# Antibody variants against a bacteriophage protein

Our target is a bacteriophage protein with this sequence: MAGNLVIVCRDQDADAFYELMQEYGSFQTRLSSTAWYLNMNVVPESLQDEILERLGRYTTVYIFEATSVTYNTIDSNAAETLGTLFGE

We start from this antibody Fv, numbered sequentially along each chain: VH: EVQLVQSGAEVKKPGASVKVSCKASGYTFTSRNMHWVRQAPGQGLEWIGGISLVTNIPYYRRKFQGRVTMTADTSTSTVYMELSSLRSEDTAVYYCARLAKIGGVYIQAFAYWGQGTLVTVSS VL: DVQVTQSPSSLSASVGDRVTITCRSSQSSNKEFGLNLLSWYLHKPGKAPQLLIYDDSDRLSGVPDRFSGSGSGTDFTLTISSLQPEDFATYYCLQVVVFTATFGQGTKVEIK

Modelled complex:
Amino acid sequence: MAGNLVIVCRDQDADAFYELMQEYGSFQTRLSSTAWYLNMNVVPESLQDEILERLGRYTTVYIFEATSVTYNTIDSNAAETLGTLFGE
Amino acid sequence: EVQLVQSGAEVKKPGASVKVSCKASGYTFTSRNMHWVRQAPGQGLEWIGGISLVTNIPYYRRKFQGRVTMTADTSTSTVYMELSSLRSEDTAVYYCARLAKIGGVYIQAFAYWGQGTLVTVSS
Amino acid sequence: DVQVTQSPSSLSASVGDRVTITCRSSQSSNKEFGLNLLSWYLHKPGKAPQLLIYDDSDRLSGVPDRFSGSGSGTDFTLTISSLQPEDFATYYCLQVVVFTATFGQGTKVEIK
């Protein structure tokens, strides 16, 4: 069972987070310049440690575990990813 | 104390593949990622890539993309690096290495190294 | 791609000499944010590399005081204040940038 995670960063870190999230491929989608949905079977605290190791120990990051999602968007990639993976 | 123990030396022919293992032992997990570095005879150190033990997702230096596969077995704390389509210039000592955690903080430096695995590619 | 250039490629020195090795990178480090930090390693044939300096200038615990790292941004220096017999080796700098690690080409320190 994969977890449903929302990853949020600060504006100044957006480019670095974008590059890191690209490694996760189709298991992620960008919700905004500073927010991503990630479908991954990881403990959030462990993912935080991974992000700090990759992007620097002073990186600001917030990780939310989601139990449900409701959305309205014109972004077809985000809609497809959430519709396909949420609840897996 | 963290120790990284690698598999033994290998002799391969051009076109073959090699799979080197690196087992972490001891009590400390000071890094989430395992990296691979090599040194060919008469050459400097060269980073090949790494794999996250949290996400199980590898990342490779572009030069090796398509020829290298890194995997992890978290149940045995072992990471594998497989290099395919071997050429004579792939003859090198291959090291696994981990980033360090100092004072509870991850640093961007390789403090822990395996003993090295000599891979020889010859006709 | 990040370019890391070490200088010199080799040098000859005597025990007791002060040795200076430089490293220049196309990618700036930022110690305040812990980004793109540079480290220094000692490497002898048949042995694994040994970490000396991390975070641009911080000496690893257990590394002798004669080793010091300095520099910031794109320019970095490793100094050995008084060379000892066990210091004859090849030295490498390494910069870690988000998704890659890049070594300098190495500096061989040889006995004169």

Every structure and outcome we discuss is computed, not measured.

## Step 1: L:L35R

We begin with L:L35R, and the modelled interface improves dramatically. Here L: marks the light chain, H: marks the heavy chain, and target residues have no prefix.

With leucine at this CDR-L1 position, the starting antibody cannot be placed reliably on the target. With arginine, we see a salt bridge to D13, hydrogen bonds to T59 and the backbone of L55, and packing against L55. Arginine seems to suit this mixed surface, since its long stem can pack while its charged tip reaches polar partners. This variant becomes our template, the best design so far, on which further changes are made.

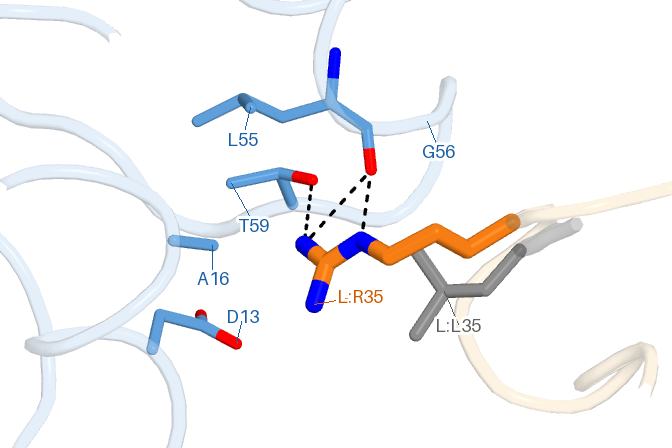
L:L35R near D13, L55 and T59, with the old side chain in gray, the new one in orange and target residues in blue. Here and below, any dashes link polar atoms that lie close in one sampled model; the text goes by what most predictions agree on, which may be fewer bonds.

## Step 2: H:N33Y

Now take H:N33Y, in CDR-H1, which is expected to hurt badly. The asparagine hydrogen-bonds to E50 and E53 and rests against E53. With tyrosine, no dependable arrangement of the complex emerges, so we have no new contacts to inspect. A reasonable guess is that the ring is too bulky for a place where a small amide fits. We keep the asparagine.

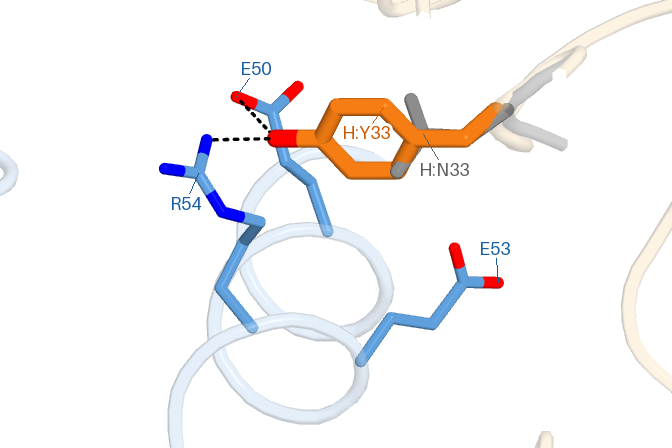
H:N33Y beside target residues E50, E53 and R54.

## Step 3: H:Q108L

With H:Q108L, in CDR-H3, the modelled interface deteriorates. Glutamine only grazes E53, R54 and G56, and leucine keeps just a faint contact with E53. Such light contacts explain little, although a polar side chain may be more comfortable than a hydrophobic one beside these charged residues. The template stays as it is.

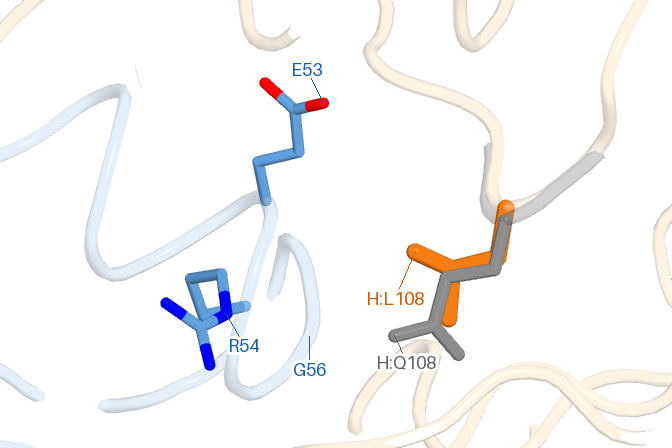
H:Q108L with target residues E53, R54 and G56.

## Step 4: L:F33T

Back in CDR-L1, we try L:F33T, and it is expected to help. Phenylalanine lies against Q12, whereas threonine makes a backbone-to-backbone hydrogen bond with Y58. Since that bond uses the main chain, the smaller residue may be letting the loop settle differently.

Elsewhere, H:Q108 gains a hydrogen bond to the backbone of R54, L:R35 meets A16, and L:V98 meets L20, while H:N33 gives up a hydrogen bond to E53. We carry the threonine forward.

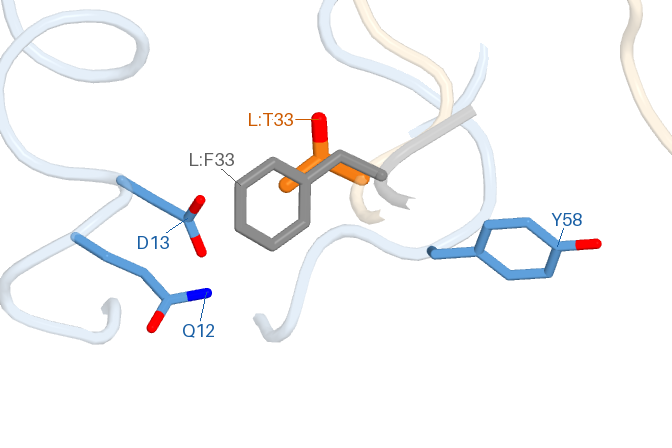
L:F33T with target residues Q12, D13 and Y58.

## Step 5: H:V105Y

The change H:V105Y, in CDR-H3, leaves the prediction about where it was. Both valine and tyrosine sit against R57. Around E53, hydrogen bonds are rearranged: H:S31 gains one to that residue and H:Q108 gains one to its backbone, while the one from the backbone of H:N33 disappears. The larger ring apparently offers no net advantage, so valine stays.

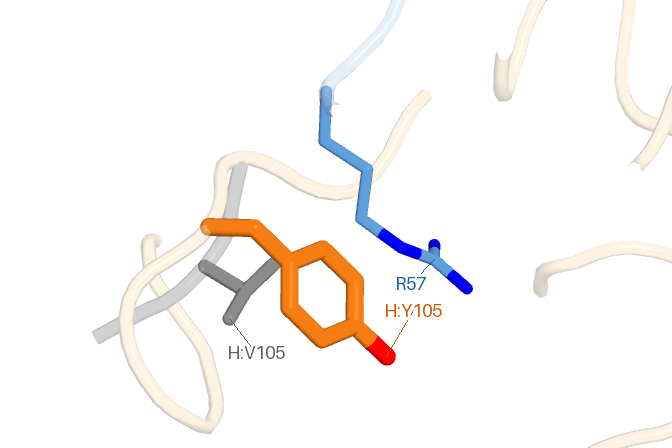
H:V105Y next to target residue R57.

## Step 6: L:E32R

When we reverse a charge in CDR-L1 with L:E32R, the modelled interface deteriorates sharply. The glutamate merely brushes Y58, yet the arginine variant has no reliable placement on the target. That faint contact does not account for so large an effect. Perhaps the glutamate matters for the shape or charge balance of the loop, which also carries L:R35. We retain it.

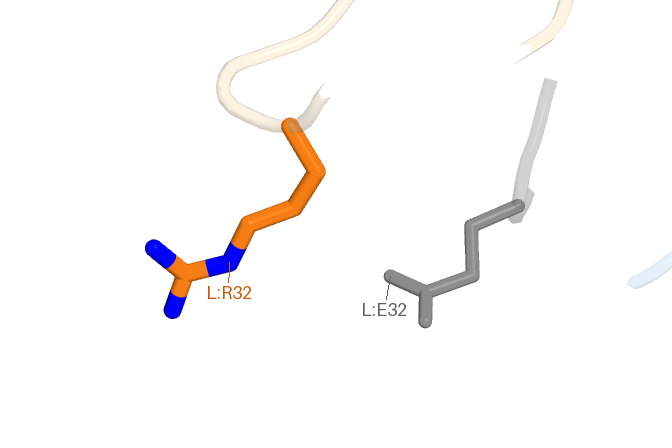
L:E32R overlaid on the template's modelled position, with no target residue near enough to be drawn.

## Step 7: H:N33D

Next comes H:N33D, a change expected to hurt severely. In this template, asparagine leans on E53 and hydrogen-bonds to it through its own backbone. Aspartate is nearly the same size, but it brings a negative charge close to E50 and E53. It does form a salt bridge with R54, while H:Y106 loses its packing against D49. Repulsion from the glutamates probably outweighs the new bridge, and the template is unchanged.

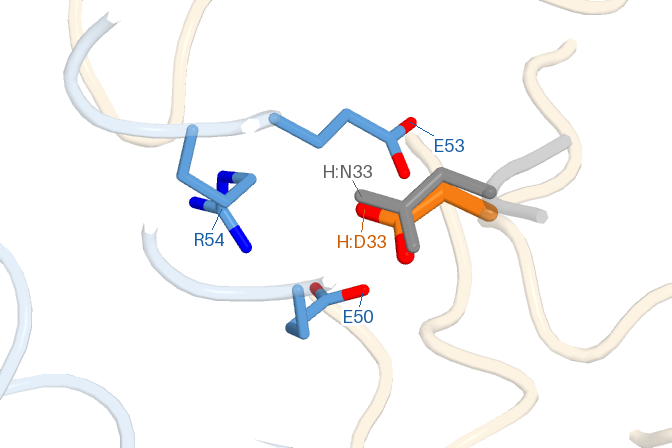
H:N33D among target residues E50, E53 and R54.

## Step 8: L:R35Q

We return to the light chain for L:R35Q, and the modelled interface deteriorates. Glutamine preserves the packing against L55 and the hydrogen bond to its backbone, but loses the salt bridge to D13 and the bond to T59. H:Y106 picks up contacts with D49, L52 and R57, evidently without making up the difference. This suggests that arginine's charge and reach matter, and we keep it.

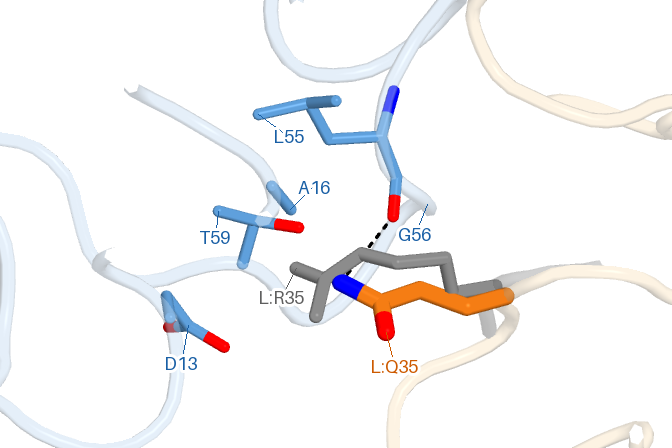
L:R35Q with target residues D13, A16, L55, G56 and T59.

## Step 9: H:Y59Q

In CDR-H2, H:Y59Q is expected to hurt. Tyrosine spans E23 and R54, while glutamine reaches only E23. Other contacts shift too: H:R32 gains a salt bridge to D49, L:F99 trades E19 for R54, H:N33 loses its backbone hydrogen bond to E53, and H:Y106 comes away from D49. A broad ring probably covers these long target side chains better than a flexible amide does. Tyrosine remains in the template.

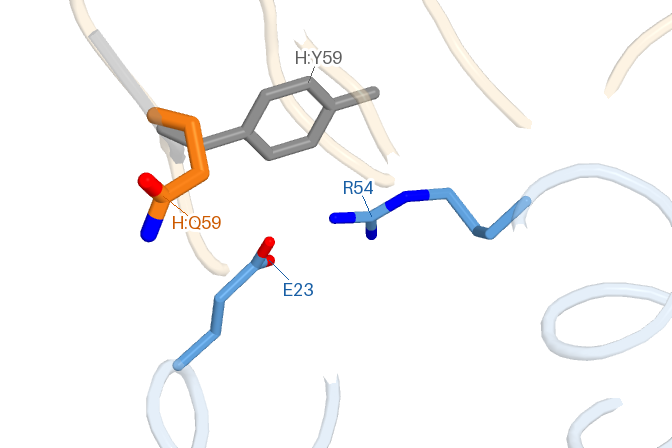
H:Y59Q beside target residues E23 and R54.

## Step 10: H:I57A

Staying in that loop, we make H:I57A, and the modelled interface deteriorates greatly. Isoleucine presses against the ring of Y24, whereas alanine makes only glancing contact with E23 and Y24. The likely cost is lost hydrophobic packing, because a methyl group cannot fill the space of a larger, branched side chain. We hold on to isoleucine.

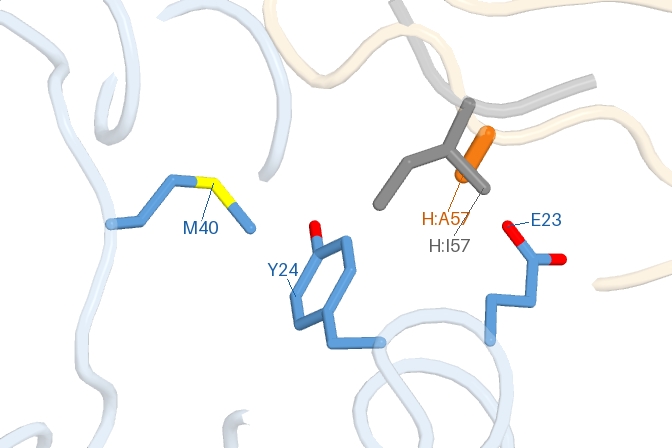
H:I57A with target residues E23, Y24 and M40.

## Step 11: L:R35L

Restoring the starting leucine with L:R35L is expected to hurt. Leucine still lies against L55, but the salt bridge, the hydrogen bonds and the contact with A16 are gone. Elsewhere, H:Q108 bonds to the backbone of E53, L:F99 gains L20 and E23, and L:V98 loses L20.

Notice that leucine, like glutamine, keeps L55 and still falls short of arginine. That points to the links with D13 and T59 as a likely part of arginine's advantage. Arginine stays.

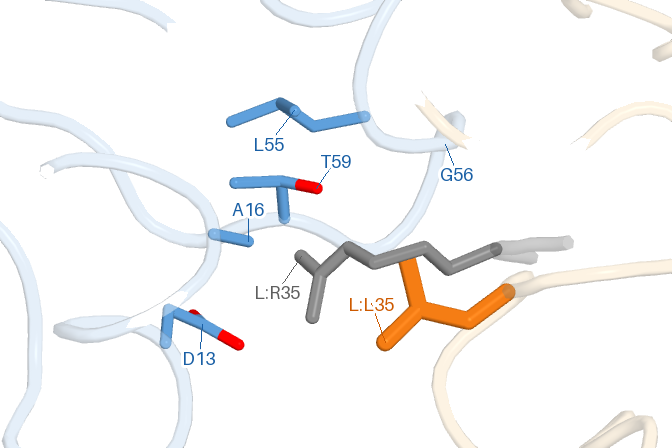
L:R35L with target residues D13, A16, L55, G56 and T59.

## Step 12: L:F99T

Moving to CDR-L3, we try L:F99T, and the modelled interface improves. Both residues rest against E19, so the contacts do not tell us why. One possibility is that a small polar side chain is easier to accommodate beside a glutamate than a large hydrophobic ring. Threonine joins the template.

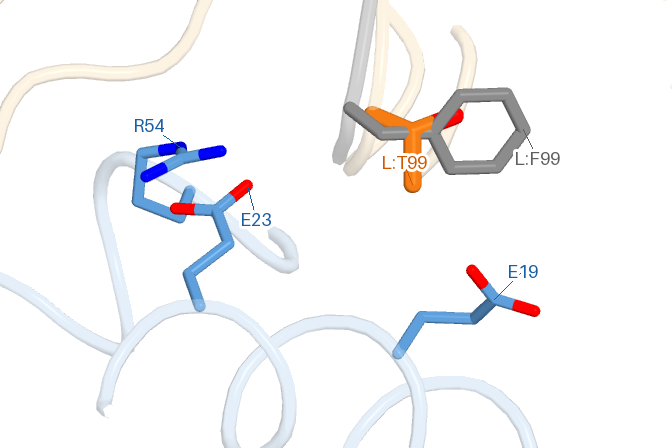
L:F99T near target residues E19, E23 and R54.

## Step 13: H:N33D

On this updated template we repeat H:N33D, and again it is expected to hurt a great deal. Asparagine and aspartate both pack against E53, but aspartate places its charge near E50 and E53. With that packing preserved and the size almost identical, repulsion is the simplest reading. We leave the asparagine in place.

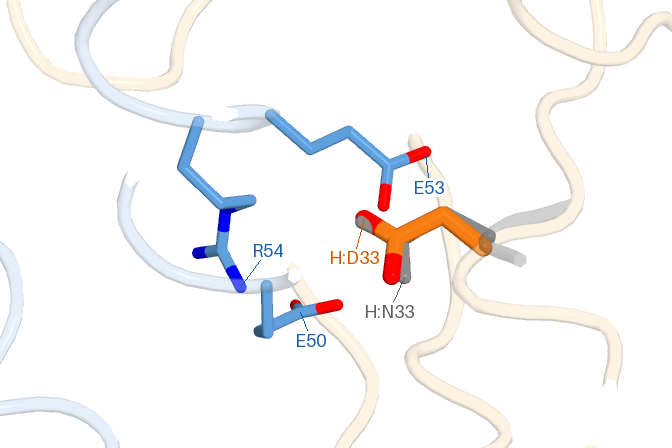
H:N33D on the updated template, with target residues E50, E53 and R54.

## Step 14: L:T99R

With L:T99R, the modelled interface holds roughly steady. Arginine keeps threonine's contact with E19 and adds packing and a salt bridge with E23, while H:N33 gains a hydrogen bond to E50. So an extra salt bridge need not bring a predicted benefit. The cost of ordering a long side chain and stripping water from it may cancel the gain. We continue with threonine.

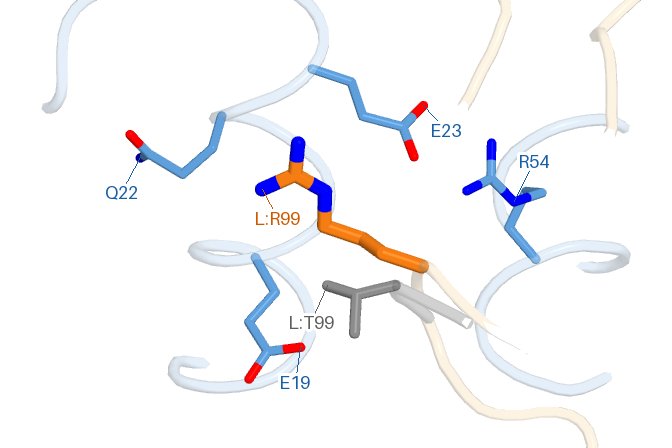
L:T99R with target residues E19, Q22, E23 and R54.

## Step 15: H:R32F

Now consider H:R32F, in CDR-H1, which is expected to help. Arginine only skims D49 and E53, and phenylalanine only skims E53, so direct contact offers little explanation. Next door, however, H:N33 gains a hydrogen bond to E50. The ring may help position the loop, although the same bond appears in step 14 without an overall gain. We take phenylalanine into the template.

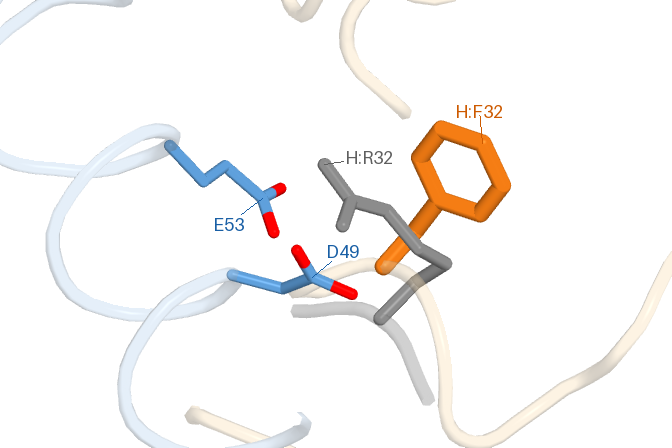
H:R32F near target residues D49 and E53.

## Step 16: H:Y59W

Changing the ring with H:Y59W makes little predicted difference. Tryptophan lies across E23 and R54 just as tyrosine does. Set beside the glutamine result, this suggests that the position needs an aromatic surface and that either ring can supply it. The template keeps tyrosine.

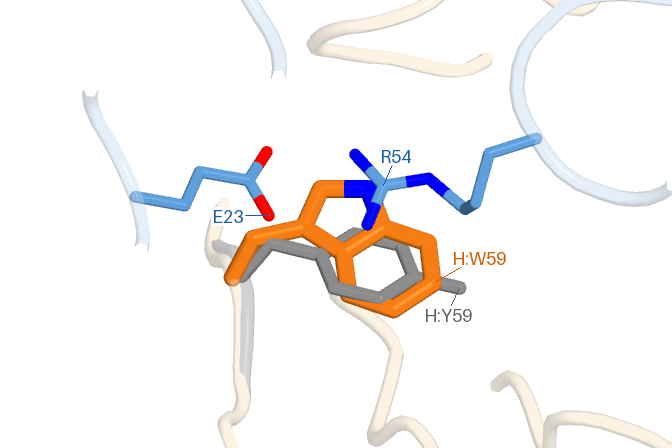
H:Y59W beside target residues E23 and R54.

## What this target wants from a binder

Our best design carries L:L35R, L:F33T, L:F99T and H:R32F. Its modelled interface improves greatly on the start and is predicted with confidence.

Here is its sequence: VH: EVQLVQSGAEVKKPGASVKVSCKASGYTFTSFNMHWVRQAPGQGLEWIGGISLVTNIPYYRRKFQGRVTMTADTSTSTVYMELSSLRSEDTAVYYCARLAKIGGVYIQAFAYWGQGTLVTVSS VL: DVQVTQSPSSLSASVGDRVTITCRSSQSSNKETGRNLLSWYLHKPGKAPQLLIYDDSDRLSGVPDRFSGSGSGTDFTLTISSLQPEDFATYYCLQVVVTTATFGQGTKVEIK

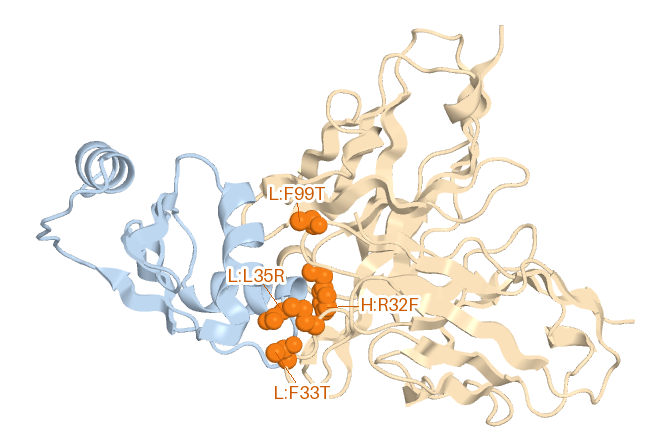
The whole final complex, with the target in pale blue, the binder in pale orange and side chains that differ from the start as orange spheres.

On the light chain, the predictions favor a long, positive side chain at L:R35, linking D13, L55 and T59. They prefer threonine to phenylalanine at L:T33, whose backbone pairs with Y58, and at L:T99, beside E19, where arginine does about as well. In the final model, L:V98 also covers A16, E19, L20 and L55, and L:D55 forms a salt bridge with R57, though neither position is varied here.

On the heavy chain, they favor a small, neutral amide at H:N33 facing E50 and E53, hydrophobic bulk at H:I57 against Y24, and an aromatic ring at H:Y59 across E23 and R54. They also prefer polar H:Q108, which bonds to the backbone of R54, and H:F32, whose benefit may be indirect. H:S52, H:V54, H:T55, H:L99, H:V105 and H:Y106 complete the modelled contact surface.

The predictions steer us away from an acid or a bulky ring in place of H:N33, from trimming H:I57 to alanine, and from reversing the charge of L:E32. Less strongly, they argue against giving up the ring of H:Y59, the polarity of H:Q108, or the charge and reach of L:R35.